# Nanobody interface review: a Cytophagales ABC transporter ATPase

The target is an ABC transporter ATPase from Cytophagales.

Target sequence: MHVSFDQLPDTARLWVYQANRAFSPAEQQTLTVMLTQFCEQWAAHSQPLQASFRLVHDQFIVLAVDERYHAASGCSIDASVQVIRQLEQQLGISLLDRSQVAYLTDEGVQLVSLANAKALVTDGVIQPETPVFNNAVASLGDWRTSWEIPASQSWMKRFFASRSVV

Starting nanobody, numbered sequentially along the chain: EVQVVESGGGLVQPGGSLRLSCAASGFDFSDLLSAMGWYRQAPGNQHERVAIIKFFGFTDYPDSVKGRFTISRDNAKNTGYLQMNSLKSEDTAVYYCATLKYTTPDEVTRYWGQGTQVTVSS

This is the structural model for those sequences.
Amino acid sequence: MHVSFDQLPDTARLWVYQANRAFSPAEQQTLTVMLTQFCEQWAAHSQPLQASFRLVHDQFIVLAVDERYHAASGCSIDASVQVIRQLEQQLGISLLDRSQVAYLTDEGVQLVSLANAKALVTDGVIQPETPVFNNAVASLGDWRTSWEIPASQSWMKRFFASRSVV
Amino acid sequence: EVQVVESGGGLVQPGGSLRLSCAASGFDFSDLLSAMGWYRQAPGNQHERVAIIKFFGFTDYPDSVKGRFTISRDNAKNTGYLQMNSLKSEDTAVYYCATLKYTTPDEVTRYWGQGTQVTVSS
Repeated sequence: MHVSFDQLPDTARLWVYQANRAFSPAEQQTLTVMLTQFCEQWAAHSQPLQASFRLVHDQFIVLAVDERYHAASGCSIDASVQVIRQLEQQLGISLLDRSQVAYLTDEGVQLVSLANAKALVTDGVIQPETPVFNNAVASLGDWRTSWEIPASQSWMKRFFASRSVV
Repeated sequence: EVQVVESGGGLVQPGGSLRLSCAASGFDFSDLLSAMGWYRQAPGNQHERVAIIKFFGFTDYPDSVKGRFTISRDNAKNTGYLQMNSLKSEDTAVYYCATLKYTTPDEVTRYWGQGTQVTVSS
């Protein structure tokens, strides 16, 4: 059952999918139709899940389920991952690659490999106040407060502390 | 130009089976925004949707045919199918295939075929 994203509770279970490039306006329209259709049909043990999605910064898909009535099952979660894989194939994008770090600039979301992220901190491209994204958040409450945060307050904080004298 | 052609209609006894085919040209079933549906209209009635299949393979059926009718499609052949089992006299109608292109979750363009007659009688 597709519900309004804004009606979901902070306890809603959540997944964030980061694309390897920004969605075009046509791709955003396609994603909206397809994810609405999925949320309308998504069920666990033949019970409809109260679910929603949001496209954020033209580059993230946020999928969420209100588990207060019926919890997602392993099979229902597998169904959502299969939808994401089909979107990858049909749009020619990556949504399941976790090796890319996203940071926000005036030009939008930028990506860097995990291996190169420290160099961007060293070079001043990513600064302590630069927004980055914790895609491992698992609840809507954590997403609302802790998903988009300054780099110095994220998993990247160790890169700023590395200014210690050798 | 989109063209939709149904086939497989005919006369059948109650309890019998038919398989309808829907051949499309100028329309791409592999398009993410595509869907295909079967509709029927009996004389004096409004038409009703009896099956729909969407890109992810999600299907929906009204209670009147659920468990008896099965929609499928072959995207490589641009062809859809309706398997109709346990046919009843009330299933007698002209059956239409429609290919559907969504623009929003609620806005769809339908491309209709000309229909195929299904008659269920003794």

All structures, and all verdicts on whether a swap helps, harms or preserves binding, are computed rather than measured.

## CDR2 and the target's helical face

The first variant makes two binder swaps, Phe56→Tyr in CDR2 and Thr103→Val in CDR3. Phe56 rests against target Met34, Val83 and Gln86, while Thr103 has a backbone hydrogen bond to target Gln29. The variant ranks far lower, with no reliable predicted pose. A hydroxyl may be unwelcome in that largely hydrophobic spot, but either swap could be responsible.

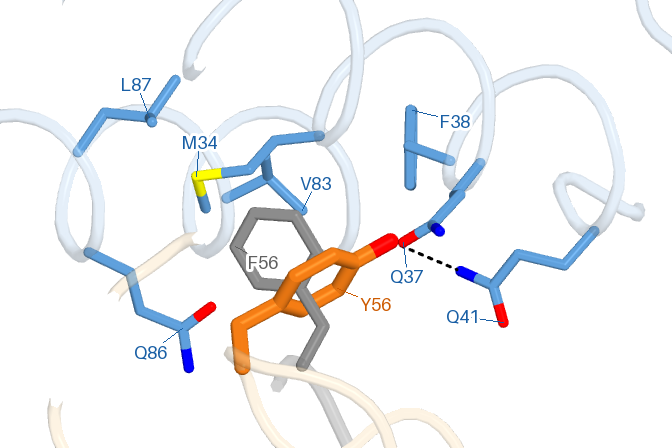
Phe56→Tyr, with the old side chain gray, the new one orange, and target residues including Met34, Val83 and Gln86 blue. Only one of the repeated predictions is pictured each time, with dashes for its possible hydrogen bonds; the text counts only contacts that most of the models share.

Thr59→Ser removes a methyl group from a CDR2 residue that only grazes target Gln41. This ranks higher and becomes the parent sequence, on which further swaps are made. Serine's contact is just as marginal, so the contacts do not explain the gain.

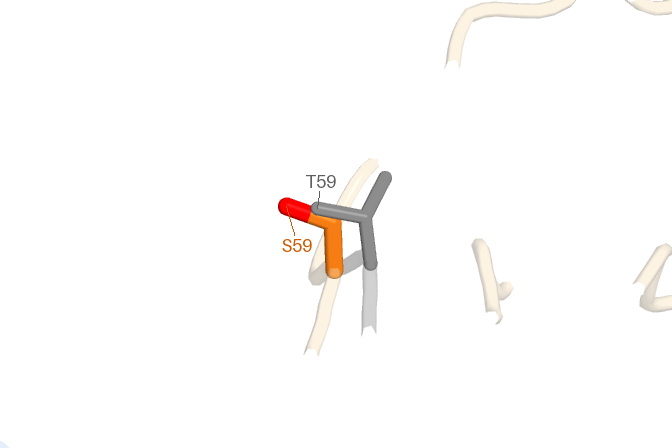
Thr59→Ser, with no target residue near enough to be drawn.

Lys54→Gly deletes a CDR2 side chain that lies against target Gln37 and forms a salt bridge with target Glu40. The result ranks far lower and cannot be placed confidently on the target. Lost polar contacts and a more flexible loop may both contribute.

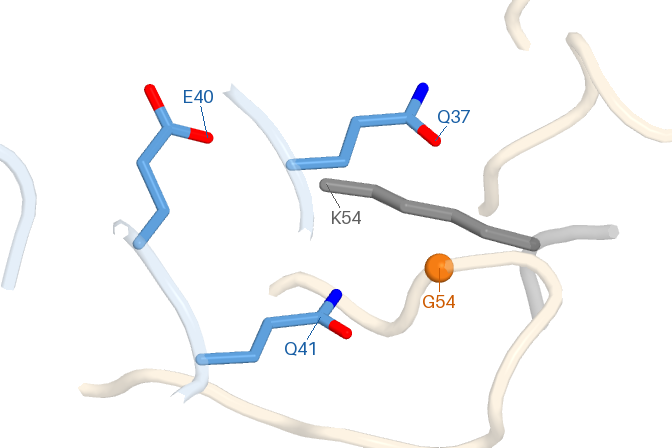
Lys54→Gly beside target Gln37, Glu40 and Gln41.

Asp60→Ser changes a CDR2 residue with no lasting target contact. It ranks lower. Serine makes no stable contact either, so any effect is probably indirect, through charge or loop shape.

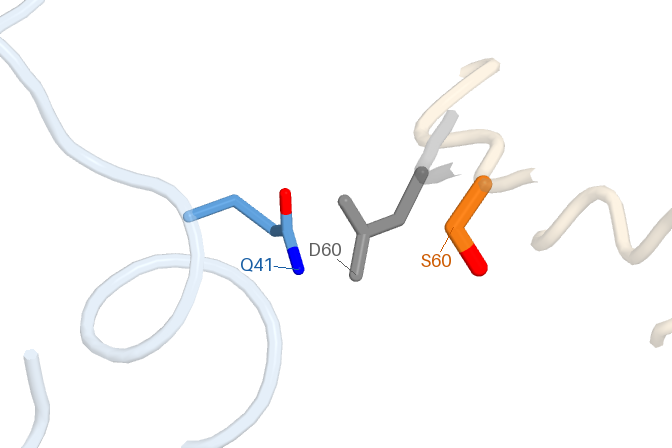
Asp60→Ser, shown with target Gln41.

Ser59→Ile is paired with Thr109→Tyr in CDR3. Ser59 brushes target Gln41, and Thr109 has no consistent partner on the target. The pair ranks lower. Neither new residue engages the target steadily, and binder Lys54 loses its salt bridge to target Glu40, perhaps because added bulk shifts the loops.

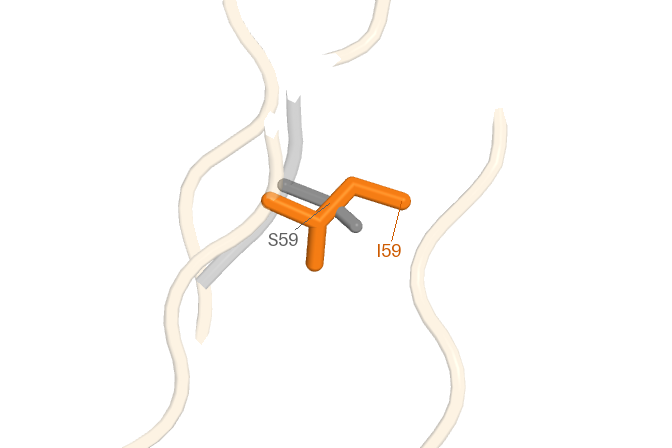
Ser59→Ile, with no target residue within drawing distance.

## The patch around target Val33 and Met34

Leu33→Ala in CDR1 comes with Tyr102→Asp in CDR3. Both original residues touch target Val33, and Leu33 also reaches target Thr30. This variant ranks far lower, and its pose is uncertain. Shrinking one side chain and charging the other probably strips hydrophobic cover from target Val33, though their effects cannot be separated.

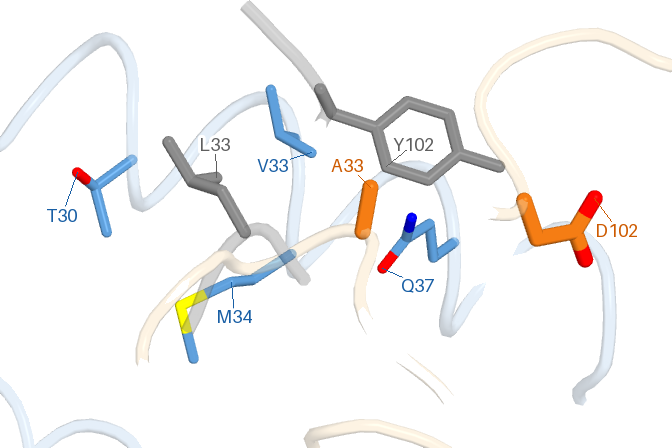
Leu33→Ala and Tyr102→Asp around target Thr30, Val33, Met34 and Gln37.

Another variant combines Leu33→Arg with Phe56→Ile. In the parent sequence, Leu33 meets target Thr30 and Val33, and Phe56 meets target Met34, Val83, Gln86 and Leu87. The combination ranks lower. Arginine keeps both contacts, plausibly through its aliphatic stem. Isoleucine touches target Met34, Gln37 and Phe38 but misses the helix carrying Val83, and the salt bridge from binder Lys54 disappears. These losses may explain the drop, although the new charge could also matter.

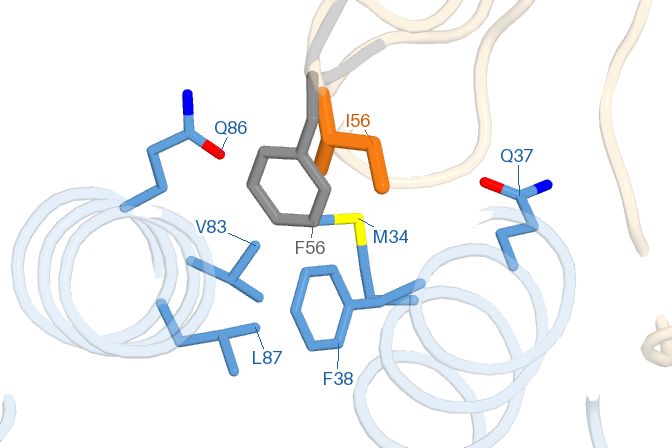
Phe56→Ile among target Met34, Gln37, Phe38, Val83, Gln86 and Leu87.

Leu32→Thr alters a CDR1 residue that spans target Thr30, Met34, Gln90 and Leu91. The swap ranks far lower, leaving no dependable pose. Threonine is shorter and more polar, and probably cannot bridge the two helical segments as leucine does.

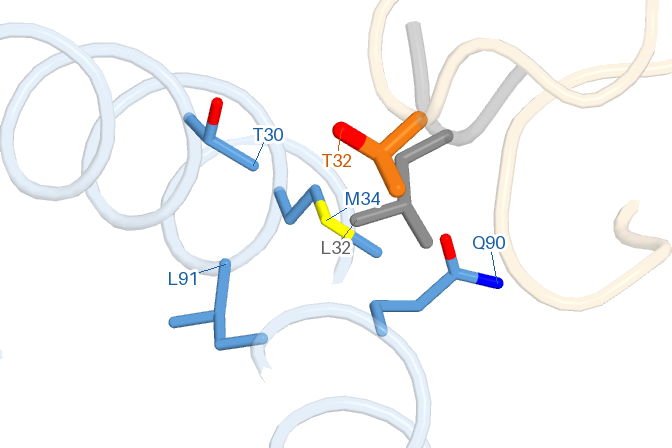
Leu32→Thr beside target Thr30, Met34, Gln90 and Leu91.

Phe56→Tyr now accompanies Pro105→Ala in CDR3. Phe56 occupies its site between target Met34 and Val83, while Pro105 lies on target Thr32, Val33 and Thr36. Together they rank far lower, and no convincing complex emerges. Tyrosine is the suspect shared with the first variant, but losing proline's rigidity and packing could also be costly.

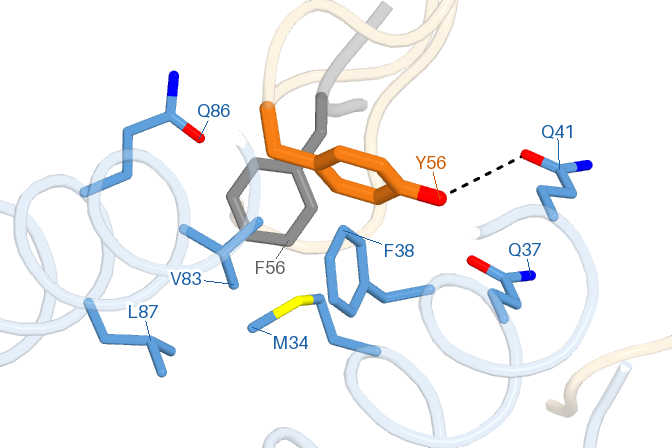
Phe56→Tyr with target residues including Met34, Phe38, Val83 and Leu87.

Phe55→Asn and Phe56→Leu replace adjacent CDR2 rings, the first touching target Gln90 and the second target Met34, Val83, Gln86 and Leu87. The ranking is essentially unchanged, and the parent sequence stays. Asn55 finds no steady partner, while Leu56 keeps all but the Leu87 contact. In this background, leucine seems to preserve enough hydrophobic packing.

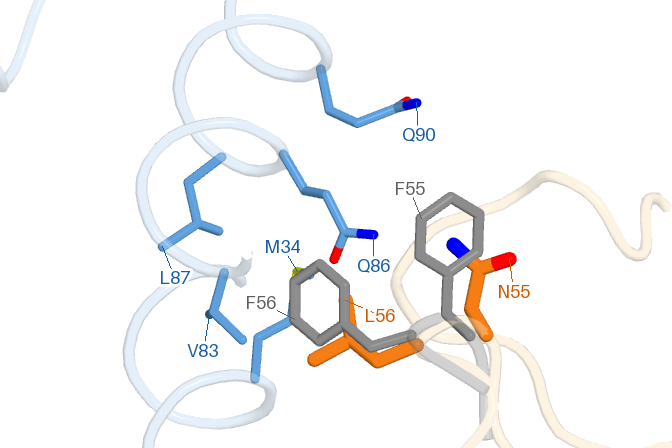
Phe55→Asn and Phe56→Leu near target Met34, Val83, Gln86, Leu87 and Gln90.

## Around target Gln37 and Gln41

Phe58→Leu in CDR2 is combined with Thr104→Ser in CDR3. Phe58 leans on target Phe38 and Gln41, whereas Thr104 only skims target Gln29 and Val33. The variant ranks higher, and both swaps are carried forward. Leu58 keeps the ring's partners and adds target Gln37, while Ser104 just grazes target Val33.

Elsewhere, binder Lys54 trades its salt bridge and its packing against target Gln37 for hydrogen bonds to target Gln37 and Gln41. Binder Leu33 gains target Met34, and binder Phe55 leaves target Gln90. The smaller leucine may let CDR2 settle more favorably against the helix, but neither swap is tested alone.

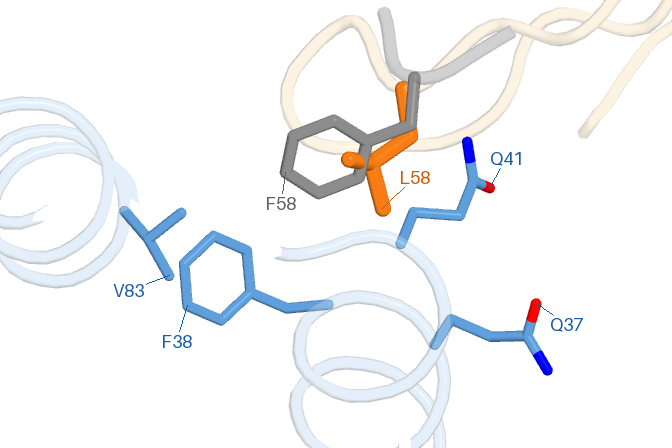
Phe58→Leu beside target Gln37, Phe38, Gln41 and Val83.

Next come Ser59→Leu and Tyr102→Phe. Ser59 now makes a backbone hydrogen bond to target Gln41, and Tyr102 lies against target Val33 and Gln37. This pair ranks higher and joins the parent sequence. The new residues keep the same contacts, leaving the gain unexplained, though a ring without a hydroxyl may be easier to bury beside target Val33.

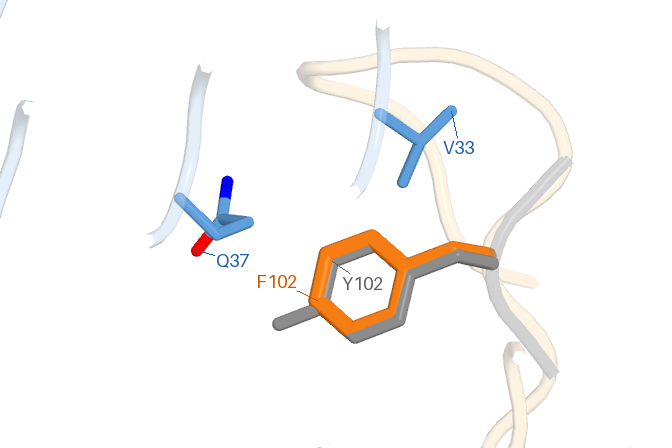
Tyr102→Phe beside target Val33 and Gln37.

Phe55→Lys and Leu59→His are made together. Phe55 by now covers target Val33, Met34 and Gln37, and Leu59 holds the backbone bond to target Gln41. The variant ranks far lower and has no trustworthy pose. A charge on this hydrophobic patch is a plausible cause, although histidine may contribute. The earlier tolerance of Asn55 belongs to a parent sequence in which Phe55 touches only target Gln90.

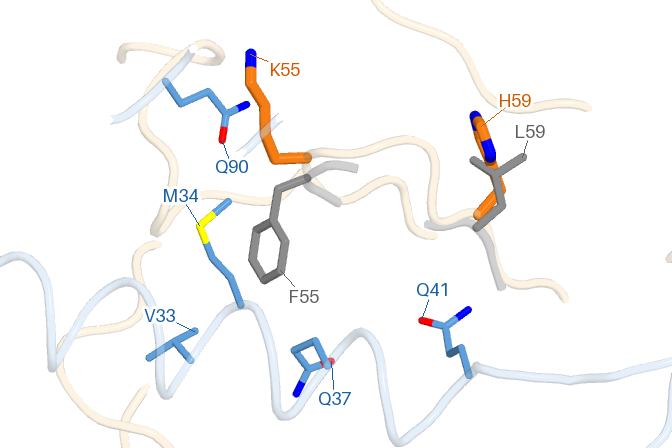
Phe55→Lys and Leu59→His laid onto the parent sequence's pose, with target Val33, Met34, Gln37, Gln41 and Gln90.

## Between the target's helices

Phe56→Leu is tried alone, with the ring now contacting target Met34, Phe38, Val83, Gln86 and Leu87. It ranks far lower. Leucine retains only Val83 and Gln86. Binder Leu33 loses target Met34, and binder Lys54 exchanges both hydrogen bonds for packing against target Gln37, while binder Thr103 gains a backbone bond to target Gln29.

The same swap is tolerated earlier alongside Asn55, so context matters. One possibility is that the ring at binder position 56 becomes more important once position 58 has shrunk to leucine.

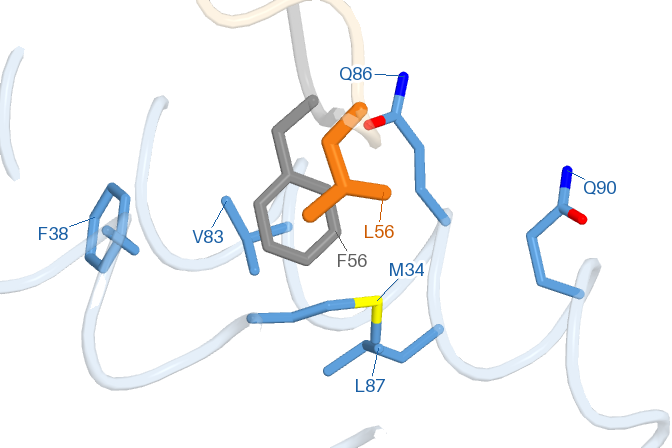
Phe56→Leu among target Met34, Phe38, Val83, Gln86, Leu87 and Gln90.

Leu32→Tyr places an aromatic ring where leucine touches target Thr30 and Gln90. The variant ranks far lower, without a well-defined pose. Since the smaller threonine also fares badly, the site seems to favor leucine's shape, its nonpolar character, or both.

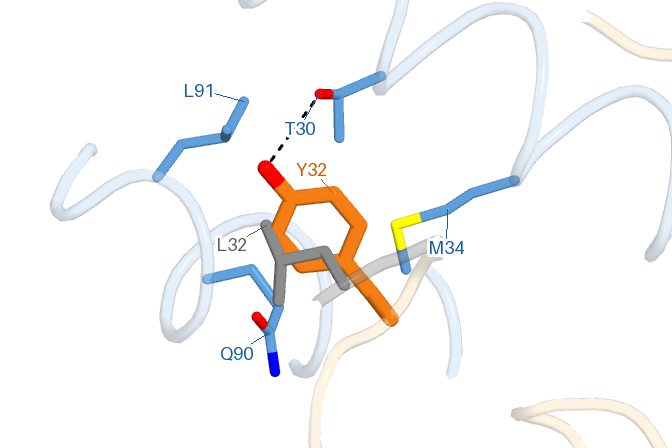
Leu32→Tyr beside target Thr30, Met34, Gln90 and Leu91.

Leu33→Trp is paired with Phe56→Tyr. Leu33 sits on target Thr30, Val33 and Met34, and Phe56 bridges the helical segments carrying target Met34 and Val83. The pair ranks far lower, and the modelled nanobody adopts a different pose. Trp33 lies against target Arg98, Asn135 and Ala136 and hydrogen-bonds to the Asn135 backbone. Tyr56 makes a backbone hydrogen bond to target Arg85 and also bonds to the backbone of target Leu96. The larger side chains probably fit the original site poorly, and the new contacts do not appear to compensate.

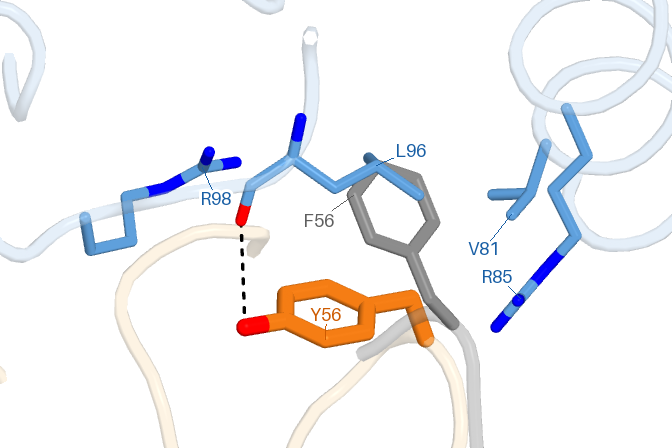
Phe56→Tyr, with the old binder laid onto the new pose, near target Val81, Arg85, Leu96 and Arg98.

## The interface as a whole

The best design carries Phe58→Leu, Thr59→Leu (by way of serine), Tyr102→Phe and Thr104→Ser. It ranks far higher than the starting nanobody, and its interface is predicted with confidence.

Final sequence: EVQVVESGGGLVQPGGSLRLSCAASGFDFSDLLSAMGWYRQAPGNQHERVAIIKFFGLLDYPDSVKGRFTISRDNAKNTGYLQMNSLKSEDTAVYYCATLKFTSPDEVTRYWGQGTQVTVSS

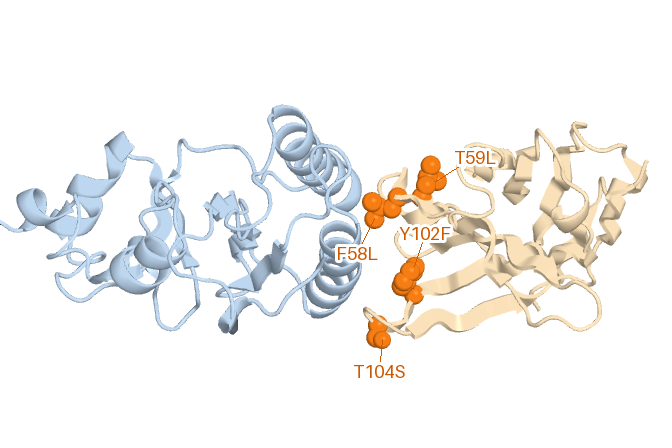
The final complex, with the target pale blue, the binder pale orange, and side chains that differ from the start as orange spheres.

The predictions favor closely fitted hydrophobic side chains across the target's helical face. Binder Leu32 and Phe56 each span the two helical segments, while Leu33, Phe55, Phe102 and Pro105 surround target Val33. Binder Leu58 covers target Gln37, Phe38 and Gln41. The support for Leu58, Leu59, Phe102 and Ser104 comes only from paired swaps.

Polar contacts center on target Gln37 and Gln41. Binder Lys54 reaches both with its long hydrogen-bond donor, and Pro105 and Leu59 add backbone bonds.

The predictions argue against threonine or tyrosine at binder position 32, glycine at 54, serine at 60 and, in the final background, leucine at 56. Every variant containing Tyr56 ranks far lower, and those adding a charge at 33, 55 or 102 rank lower or far lower, though always with a second swap. They favor keeping this hydrophobic core intact and rechecking any tolerated swap once its neighbors change.